Fitting an antibody to a mixed polar and nonpolar site

The chemical problem at this site was to cover exposed leucines, a methionine and aromatic rings while satisfying the charged and polar groups around them, which are costly to strip of water. The target was a nucleotide-diphospho-sugar transferase domain-containing protein from Hymenobacter amundsenii, and the binder an antibody Fv. Every structure here, like every gain, loss or unchanged result, was computed rather than measured.

Target sequence: MAGAANKVYLLKIGVLEHAAAYYPGNLLFLDTDTIWRRNPKPLFAHVEVGGFLMHQNEGRLISGNLLSRKICRRLCGQSLRVADRNYNLTPATELFNSGVIAFRSDKAYLLNDIMALAEQLYAAYNKHMMEQLAFSLRFAAEGPITDVPDYLWHY

Starting antibody: VH: EVKLEESGAELVRPGASVTLSCAASGYTFTDYEIHWVKQPPVGGLEWIGTLDPEDGDTAYNQNFKGRATLTADKSSSTAYMELRSLTSEDSAVYYCTRGGPQGMGFRFSGRLDYWGQGTSVTVSS VL: DIQMTQSPSSLSASLGGKVTITCQSSQDISHKLGWYQHKPGKGPRLLIHYNYPWQPDIPSRFSGSGSGRDYSFSISNLEPEDTATYYCLQYYLFPATFGAGTKLELK

In silico complex, binder last:
Amino acid sequence: MAGAANKVYLLKIGVLEHAAAYYPGNLLFLDTDTIWRRNPKPLFAHVEVGGFLMHQNEGRLISGNLLSRKICRRLCGQSLRVADRNYNLTPATELFNSGVIAFRSDKAYLLNDIMALAEQLYAAYNKHMMEQLAFSLRFAAEGPITDVPDYLWHY
Amino acid sequence: EVKLEESGAELVRPGASVTLSCAASGYTFTDYEIHWVKQPPVGGLEWIGTLDPEDGDTAYNQNFKGRATLTADKSSSTAYMELRSLTSEDSAVYYCTRGGPQGMGFRFSGRLDYWGQGTSVTVSS
Amino acid sequence: DIQMTQSPSSLSASLGGKVTITCQSSQDISHKLGWYQHKPGKGPRLLIHYNYPWQPDIPSRFSGSGSGRDYSFSISNLEPEDTATYYCLQYYLFPATFGAGTKLELK
């Protein structure tokens, strides 16, 4: 899937931008390969106050798997500049799974920064995970990310 | 059906080397890590290391670094572990096992879902 | 390296009963833990990953829980086939490490 990965993140960001332009309120994106295990309604209290949801904290770039090591070898020590912020990638940087993405629609302005981050990250390492890292970096710079691993089974 | 077929039992002398094989079928070989695990006659399981069959990347338990080498042949969907400088402490059953899919994030990477039957290695003088 | 302290080392239980096995890690492992069943002459069998069955067809009598450093694995409605050695495995950091194992026997 390496060659098609760049277009997939453009589609997800585009869907979220479109939804935010036409629907005020809380936005929730789910991957199609997910199954709810619990009633999701309590999660929206966090989103309503301006918080961010992602499915699961996948761990730090310095984790016990070969993929995270490869990501860190290519990206750790780099600083990405988007708008007026620097995003420093270190072994302690956390990656969240983007199978769930939720935020209040008035936060949709963040999607421009996420797009720019994704473009820079994919240029540095052309892997599917760079979209997830772009969301993780931008949301963490804005506020805390709440993960919801108990609510959703992701195949 | 996912299947990992390991090579047959080995009887070797101290100081020698052995190469164990693990033939994978029923899935796309290069999409998953292959891990190797040792079961000594007494005691529990010990993780040896992991290999990415797509690019040959590896990581090793320090206890085996320099003595274990993990490789793969994509064309035959077969992973290999070479153990060198064998001692009686290396007598054990050795398993190959499939790690989680490499495209699904980190949370599945240590999920050792399918296992071979094991290869018995006996090191005797 | 992360040490996994598994308790108990062995136990006996009656058919239809319930047992609980624990693993404590030497540091927070953020749910990066699996539970394996191991019978002689066979490869280990993954049951629970990230506190949940790794596939839908894992019998519901197997369950996992815990967070941080403290994790538990339970078997309810014990059946004769549950006689085995059970291991936890952390995969939060390399090297991945197993608990010492728990040998379960049914009366």
């Amino acid at each position: 899937m390496a060659g098609a990965a760049n277009k997939v993140y453009l589609l997800k960001i585009g869907v979220l931008e479109h939804a935010a332009a036409y629907y005020p309120g809380n936005l929730l994106f789910l991957d199609t390969d997910t199954i709810w295990r619990r009633n999701p309604k309590p999660l929206f209290a966090h989103v309503e106050v301006g918080g961010f949801l992602m499915h699961q904290n996948e761990g730090r770039l310095i984790s016990g798997n070969l993929l995270s090591r490869k990501i860190c070898r290519r990206l750790c020590g780099q600083s990405l500049r988007v708008a007026d912020r620097n995003y420093n990638l270190t072994p302690a940087t956390e990656l969240f799974n983007s199978g769930v993405i939720a935020f209040r629609s008035d936060k949709a302005y963040l999607l421009n920064d996420i797009m720019a981050l994704a473009e820079q990250l994919y240029a540095a390492y052309n892997k599917h995970m760079m979209e997830q890292l772009a969301f993780s970096l931008r949301f963490a710079a804005e506020g805390p990310i709440t993960d919801v691993p108990d609510y959703l089974w992701h195949y | 059906e996912v299947k990992l077929e390991e090579s047959g039992a080995e009887l070797v002398r101290p100081g020698a080397s052995v190469t164990l094989s693990c033939a994978a079928s029923g899935y796309t070989f290069t999409d998953y890590e292959i891990h190797w695990v040792k079961q000594p006659p007494v005691g529990g399981l010990e993780w040896i290391g992991t290999l990415d069959p797509e690019d040959g990347d590896t990581a090793y338990n320090q206890n085996f670094k320099g003595r274990a080498t993990l490789t793969a042949d994509k064309s035959s969907s077969t992973a290999y572990m070479e153990l060198r400088s064998l001692t009686s402490e290396d007598s054990a059953v050795y398993y190959c096992t499939r790690g989680g899919p490499q495209g699904m994030g980190f949370r599945f990477s240590g999920r050792l879902d399918y296992w071979g039957q094991g290869t018995s290695v006996t090191v005797s003088s | 390296d992360i040490q996994m302290t598994q308790s108990p080392s062995s136990l006996s239980a009656s058919l239809g009963g319930k047992v609980t096995i624990t693993c404590q890690s030497s540091q927070d492992i953020s749910h990066k833990l699996g539970w394996y069943q191991h019978k002689p002459g066979k490869g280990p069998r993954l049951l629970i990953h990230y506190n949940y069955p790794w596939q839908p067809d894992i019998p519901s009598r197997f369950s996992g829980s815990g967070s941080g450093r403290d994790y538990s694995f339970s078997i309810s409605n014990l059946e004769p086939e549950d006689t085995a050695t059970y291991y936890c495995l952390q995969y939060y950091l390399f090297p991945a490490t197993f608990g010492a194992g728990t040998k379960l026997e049914l009366k």

Numbering runs sequentially along each chain rather than following an antibody scheme. The starting antibody served as the current lead until a variant bettered it.

Trial 1 made heavy-chain F106→L/R107→L in CDR-H3. The phenylalanine had nestled among target residues including L67, L95 and M129, and the arginine had hydrogen-bonded to target Q56, E58 and H154. Predicted binding was essentially unchanged, and the edits were not kept. Heavy-chain L106 retained only a backbone hydrogen bond to target E58, and the other leucine grazed the surface. The contacts do not explain this tolerance.

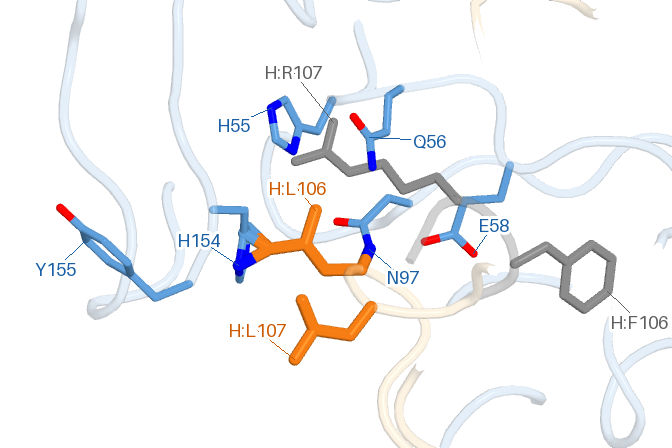
Heavy-chain F106→L/R107→L near target Q56, E58 and H154, with the old binder overlaid on the new pose, old side chains gray, new ones orange and target residues blue. Each close-up shows one of several predicted models, with close polar atoms joined by dashes; the description keeps to bonds found in a majority of the models.

Trial 2 paired heavy-chain F108→N with light-chain Y92→S. The phenylalanine had brushed target H154, and the tyrosine's backbone had hydrogen-bonded to target G64. The pair was predicted to be neutral and was dropped. The asparagine found no lasting partner, while the serine preserved the backbone bond, which needs no particular side chain.

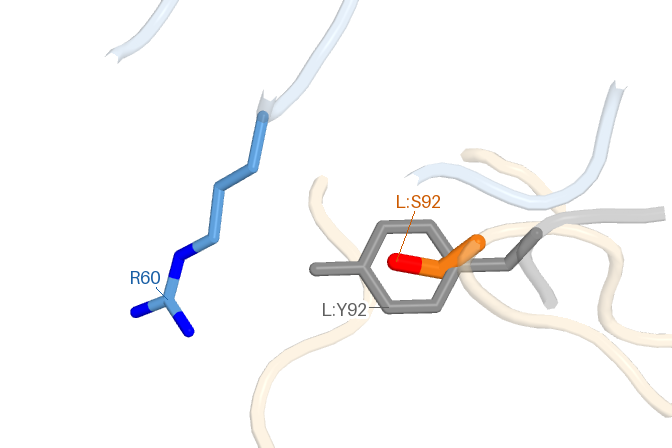
Light-chain Y92→S beside target R60.

Trial 3 combined heavy-chain M104→T with light-chain Y91→H. The methionine had rested against target Y155, and the tyrosine had just reached target G64. These edits were predicted to improve binding, and both entered the current lead. The threonine made no stable contact and the histidine remained marginal, so the interface offered no clear reason for the gain.

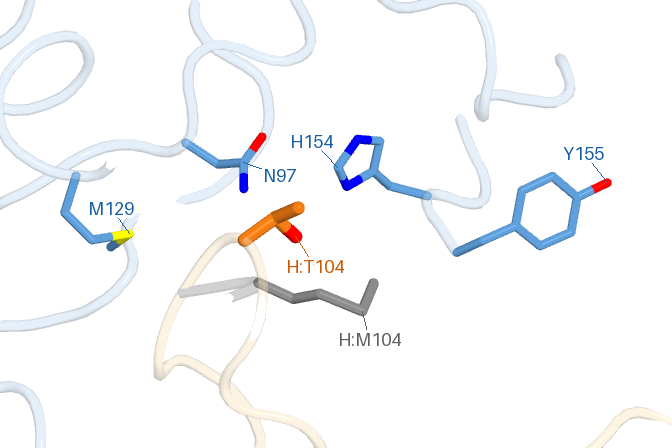
Heavy-chain M104→T near target M129, H154 and Y155.

In trial 4, heavy-chain T104→R replaced that unengaged threonine, and light-chain K32→F replaced a lysine lying against target E58. The complex was predicted to be about as stable as before, so the current lead stood. The arginine lay along target Y155 and hydrogen-bonded to its backbone, while the phenylalanine still met E58. Reaching Y155 from this position apparently mattered little.

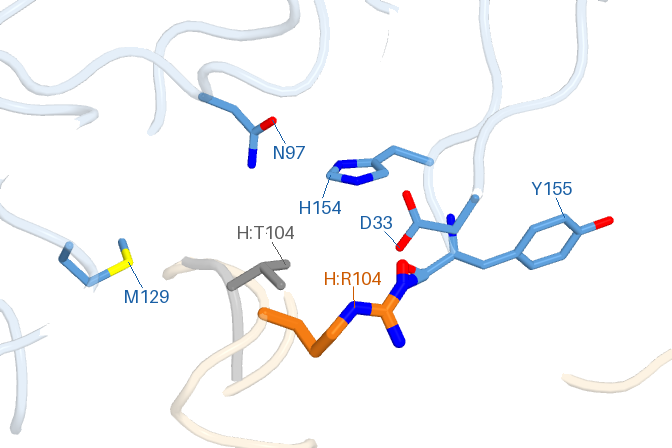
Heavy-chain T104→R near target D33, H154 and Y155.

Trial 5 made heavy-chain D57→W/R107→Q. The aspartate had touched target K70 and formed a salt bridge with R73; the arginine had hydrogen-bonded to target H154. The pair was predicted to impair binding severely and was discarded. The antibody could not be placed reliably, so a lost charge pair is only a possible cause.

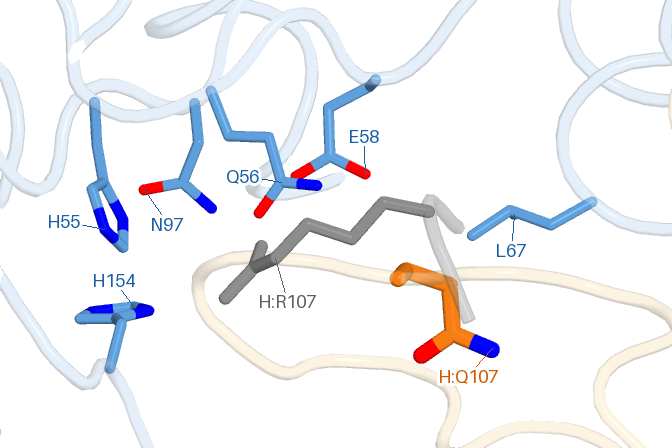
Heavy-chain R107→Q, superimposed on the earlier pose, near target Q56, E58 and H154.

Trial 6 joined heavy-chain S109→F to light-chain K32→H. The serine had no consistent partner, and the lysine lay against target E58. Together the edits were predicted to stabilize the complex, and both were carried forward. The phenylalanine settled against target E58, N65, L67 and M129, with a backbone hydrogen bond to E58, taking over much of the patch first held by heavy-chain F106. The histidine hydrogen-bonded to the backbone of target N57, E58 and G59, and heavy-chain F108 gained contact with target H55 and Q56. Ring burial and polar bonding could both have contributed.

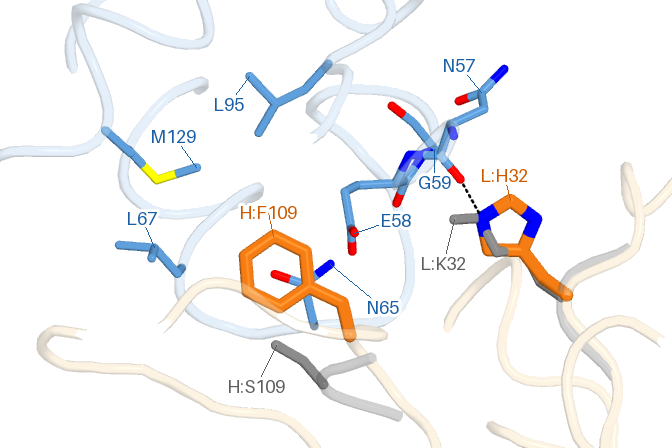
Heavy-chain S109→F and light-chain K32→H near target N57, E58, L67 and M129, with the old binder overlaid on the new pose.

Trial 7 made heavy-chain T50→N/D57→G/G105→R/R107→G. In that order, the old residues had met target L66, K70 and R73 together, H128 faintly, and H154. Strong destabilization was predicted, and the set was dropped. No trustworthy pose emerged. Removing a salt bridge may have hurt, as may shuffling the glycines that give loops their flexibility.

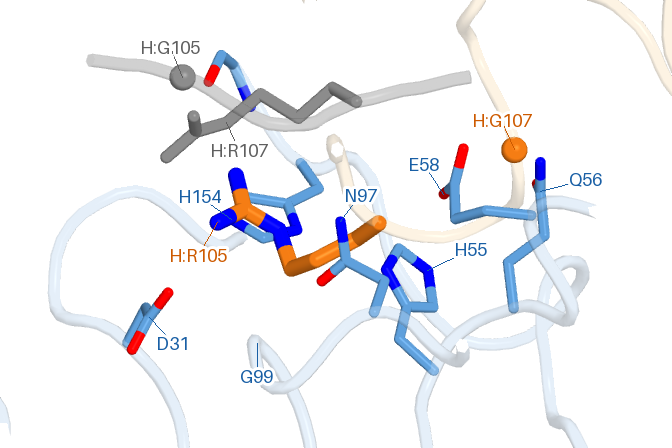
Heavy-chain G105→R/R107→G, superimposed on the earlier pose, near target D31, N97 and H154.

Trial 8 combined heavy-chain E33→I/D52→S/F108→K with light-chain Y50→Q. The glutamate had hydrogen-bonded to the backbone of target L66, and the aspartate had paired with K70. The phenylalanine had covered target H55 and Q56, and the tyrosine Q56, D147 and P149. The set was predicted to impair binding and was not kept. The pose shifted, and of the new residues only the glutamine engaged appreciably, bonding to target Q56. Heavy-chain F109 lost most of its packing, suggesting that the disruption spread beyond the edited positions.

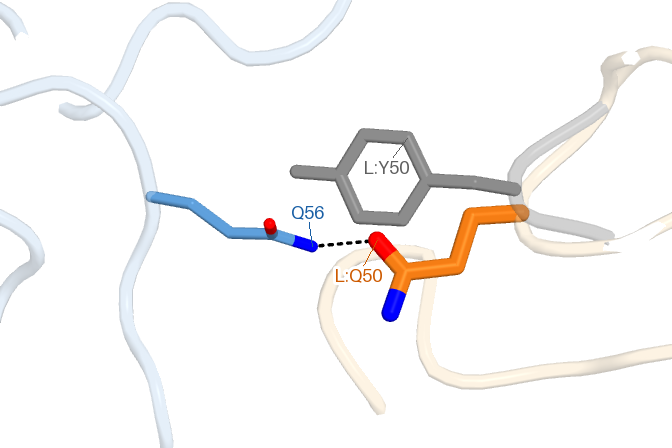
Light-chain Y50→Q beside target Q56, with the old binder overlaid on the new pose.

Trial 9 paired heavy-chain F109→G with light-chain Q55→R. The ring had occupied the patch around target L67 and M129, whereas the glutamine had only skimmed W153. The edits were predicted to destabilize the complex, leaving the current lead in place. The glycine scarcely reached target N65, and the arginine stayed peripheral. Heavy-chain F106 returned to target E58 and N65, but probably could not make up for the missing ring.

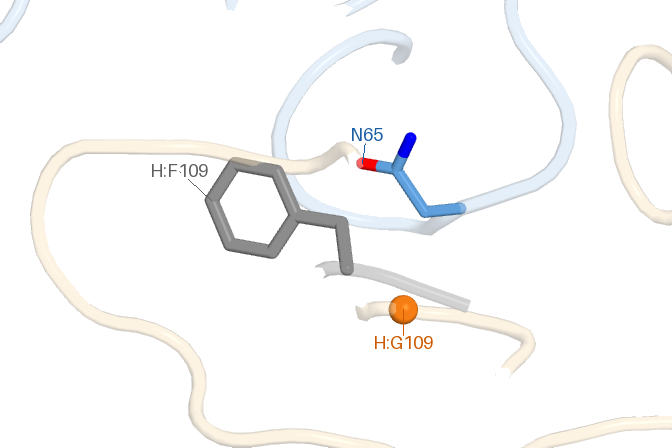
Heavy-chain F109→G beside target N65, with the old binder overlaid on the new pose.

Trial 10 made heavy-chain D52→L and light-chain Y52→F. The aspartate had formed a salt bridge with target K70, and the tyrosine had leaned on target D150. Predicted binding was greatly impaired, and neither edit survived. The phenylalanine kept that contact and added target R37, but the leucine hardly met K70, and heavy-chain F109 slipped off target L67. Losing the charge pair seems the likelier cause, though the tyrosine's hydroxyl was removed too.

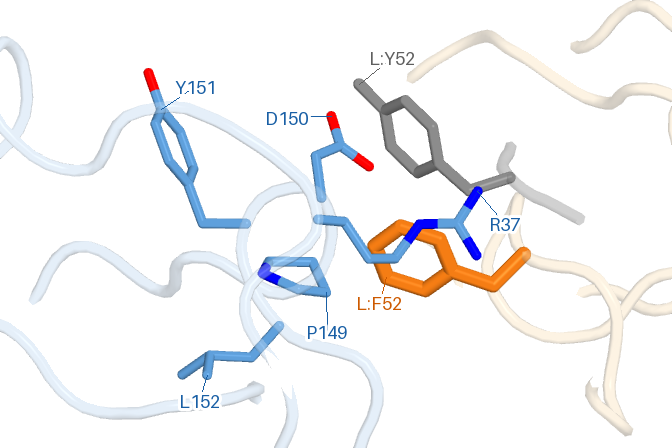
Light-chain Y52→F near target R37, P149 and D150.

Trial 11 brought together heavy-chain D52→E/F109→R and light-chain P56→L/L93→G. The old residues had contacted target K70, the L67 and M129 patch, W153 and I62, respectively. The combination was predicted to destabilize the complex sharply and was set aside. Its pose was too uncertain to read, although a charged arginine would plausibly suit that largely nonpolar patch poorly.

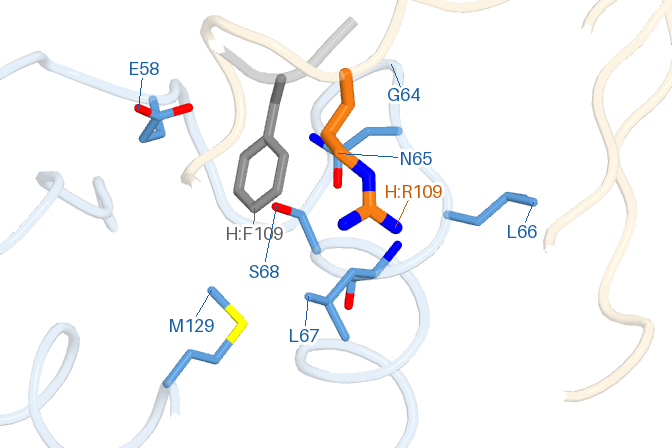
Heavy-chain F109→R, superimposed on the earlier pose, near target E58, L67 and M129.

Trial 12 made heavy-chain D57→K/Q102→K/R107→L/F109→P. The aspartate had paired with target R73, the glutamine had grazed L67 and K70, the arginine had met H154, and the ring had covered L67 and M129. A large impairment of binding was predicted, so the current lead remained. There was no dependable pose, but placing lysines near target K70 and R73 and replacing the ring with proline were both plausible liabilities.

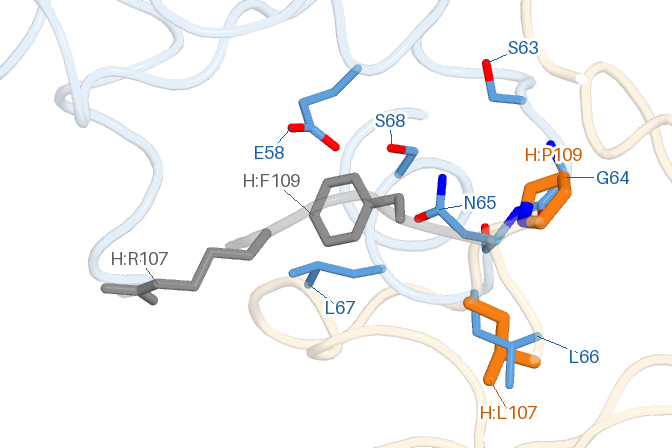
Heavy-chain R107→L/F109→P, superimposed on the earlier pose, near target E58, N65 and L67.

Trial 13 combined heavy-chain D57→N/G103→P/F108→E with light-chain L93→M. The aspartate had engaged target K70 and R73, the glycine had brushed H128, the phenylalanine had covered H55 and Q56, and the leucine had touched I62. The edits were predicted to destabilize the complex greatly and were discarded. Without a reliable placement, the effects of charge, loop stiffness and lost packing could not be separated.

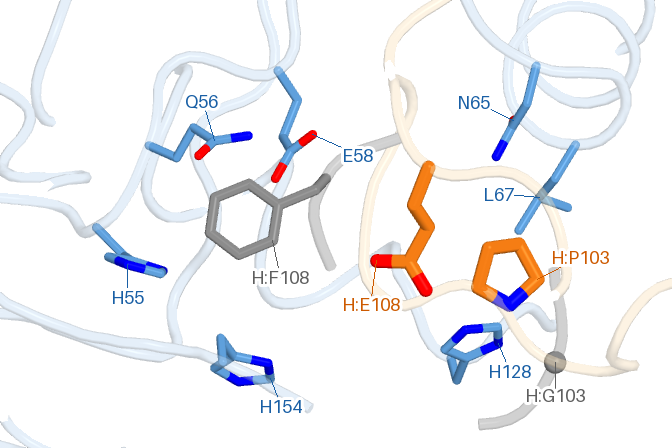
Heavy-chain G103→P/F108→E near target H55, Q56 and H128.

Trial 14 joined heavy-chain F106→W to light-chain Y92→D/L93→I/A96→S. The phenylalanine by then only skimmed target N97 and Q132. The tyrosine had hydrogen-bonded to target R60 and G64, the leucine had touched I62, and the alanine had no regular partner. Binding was predicted to improve, and all four edits joined the current lead. The tryptophan lay against target D31, H128 and H154, with a backbone hydrogen bond to N97. The aspartate formed a salt bridge with target R60 and kept the G64 bond, while the isoleucine and serine made little or no contact. The broader ring and new charge pair were the likely contributors, though neither was tested alone.

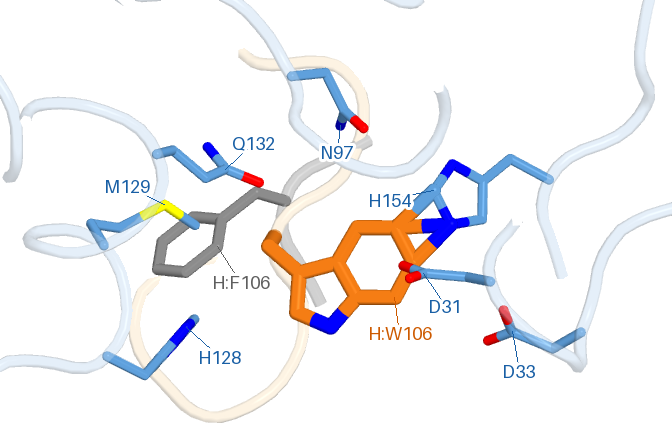
Heavy-chain F106→W among target D31, N97, H128 and H154.

Trial 15 paired heavy-chain F109→G with light-chain F94→S. The first ring had contacted target E58, N65, L67, L95 and M129, and the second G64, N65, L66 and R69. The edits were predicted to impair binding severely and were not kept. Only glancing contacts with target N65 and R69 remained at these positions. New hydrogen bonds from light-chain H32 and Y50 apparently could not replace the buried surface.

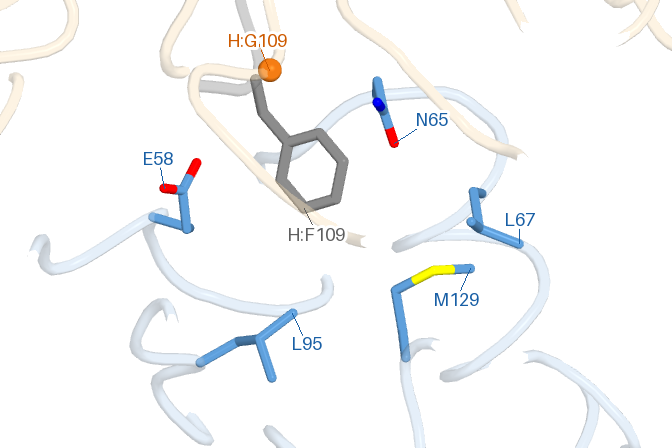
Heavy-chain F109→G near target N65, L67, L95 and M129.

The best design came from trial 14 and was predicted to bind far better than the start, with a confidently modelled interface. It carried heavy-chain M104→T/F106→W/S109→F and light-chain K32→H/Y91→H/Y92→D/L93→I/A96→S.

Final antibody: VH: EVKLEESGAELVRPGASVTLSCAASGYTFTDYEIHWVKQPPVGGLEWIGTLDPEDGDTAYNQNFKGRATLTADKSSSTAYMELRSLTSEDSAVYYCTRGGPQGTGWRFFGRLDYWGQGTSVTVSS VL: DIQMTQSPSSLSASLGGKVTITCQSSQDISHHLGWYQHKPGKGPRLLIHYNYPWQPDIPSRFSGSGSGRDYSFSISNLEPEDTATYYCLQHDIFPSTFGAGTKLELK

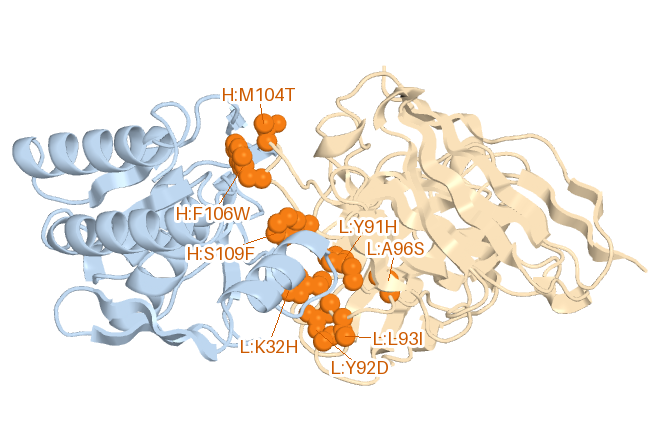
The whole final complex, with the target pale blue, the binder pale orange and side chains that differ from the start as orange spheres.

The predictions favored aromatic rings across this site: heavy-chain F109 against target L67, L95 and M129, heavy-chain W106 against target H128 and H154, heavy-chain F108 over target H55 and Q56, and light-chain F94 beside target L66. They also favored acids facing the target's basic residues, with heavy-chain D52 and D55 at K70, heavy-chain D57 at R73 and light-chain D92 at R60. Heavy-chain E33 and light-chain H32 supplied polar partners for the target backbone. Because edits always came in groups, these assignments remain inferences. The clearest things to avoid were replacing heavy-chain D52, D57 or F109, since every variant that did so was predicted to impair binding.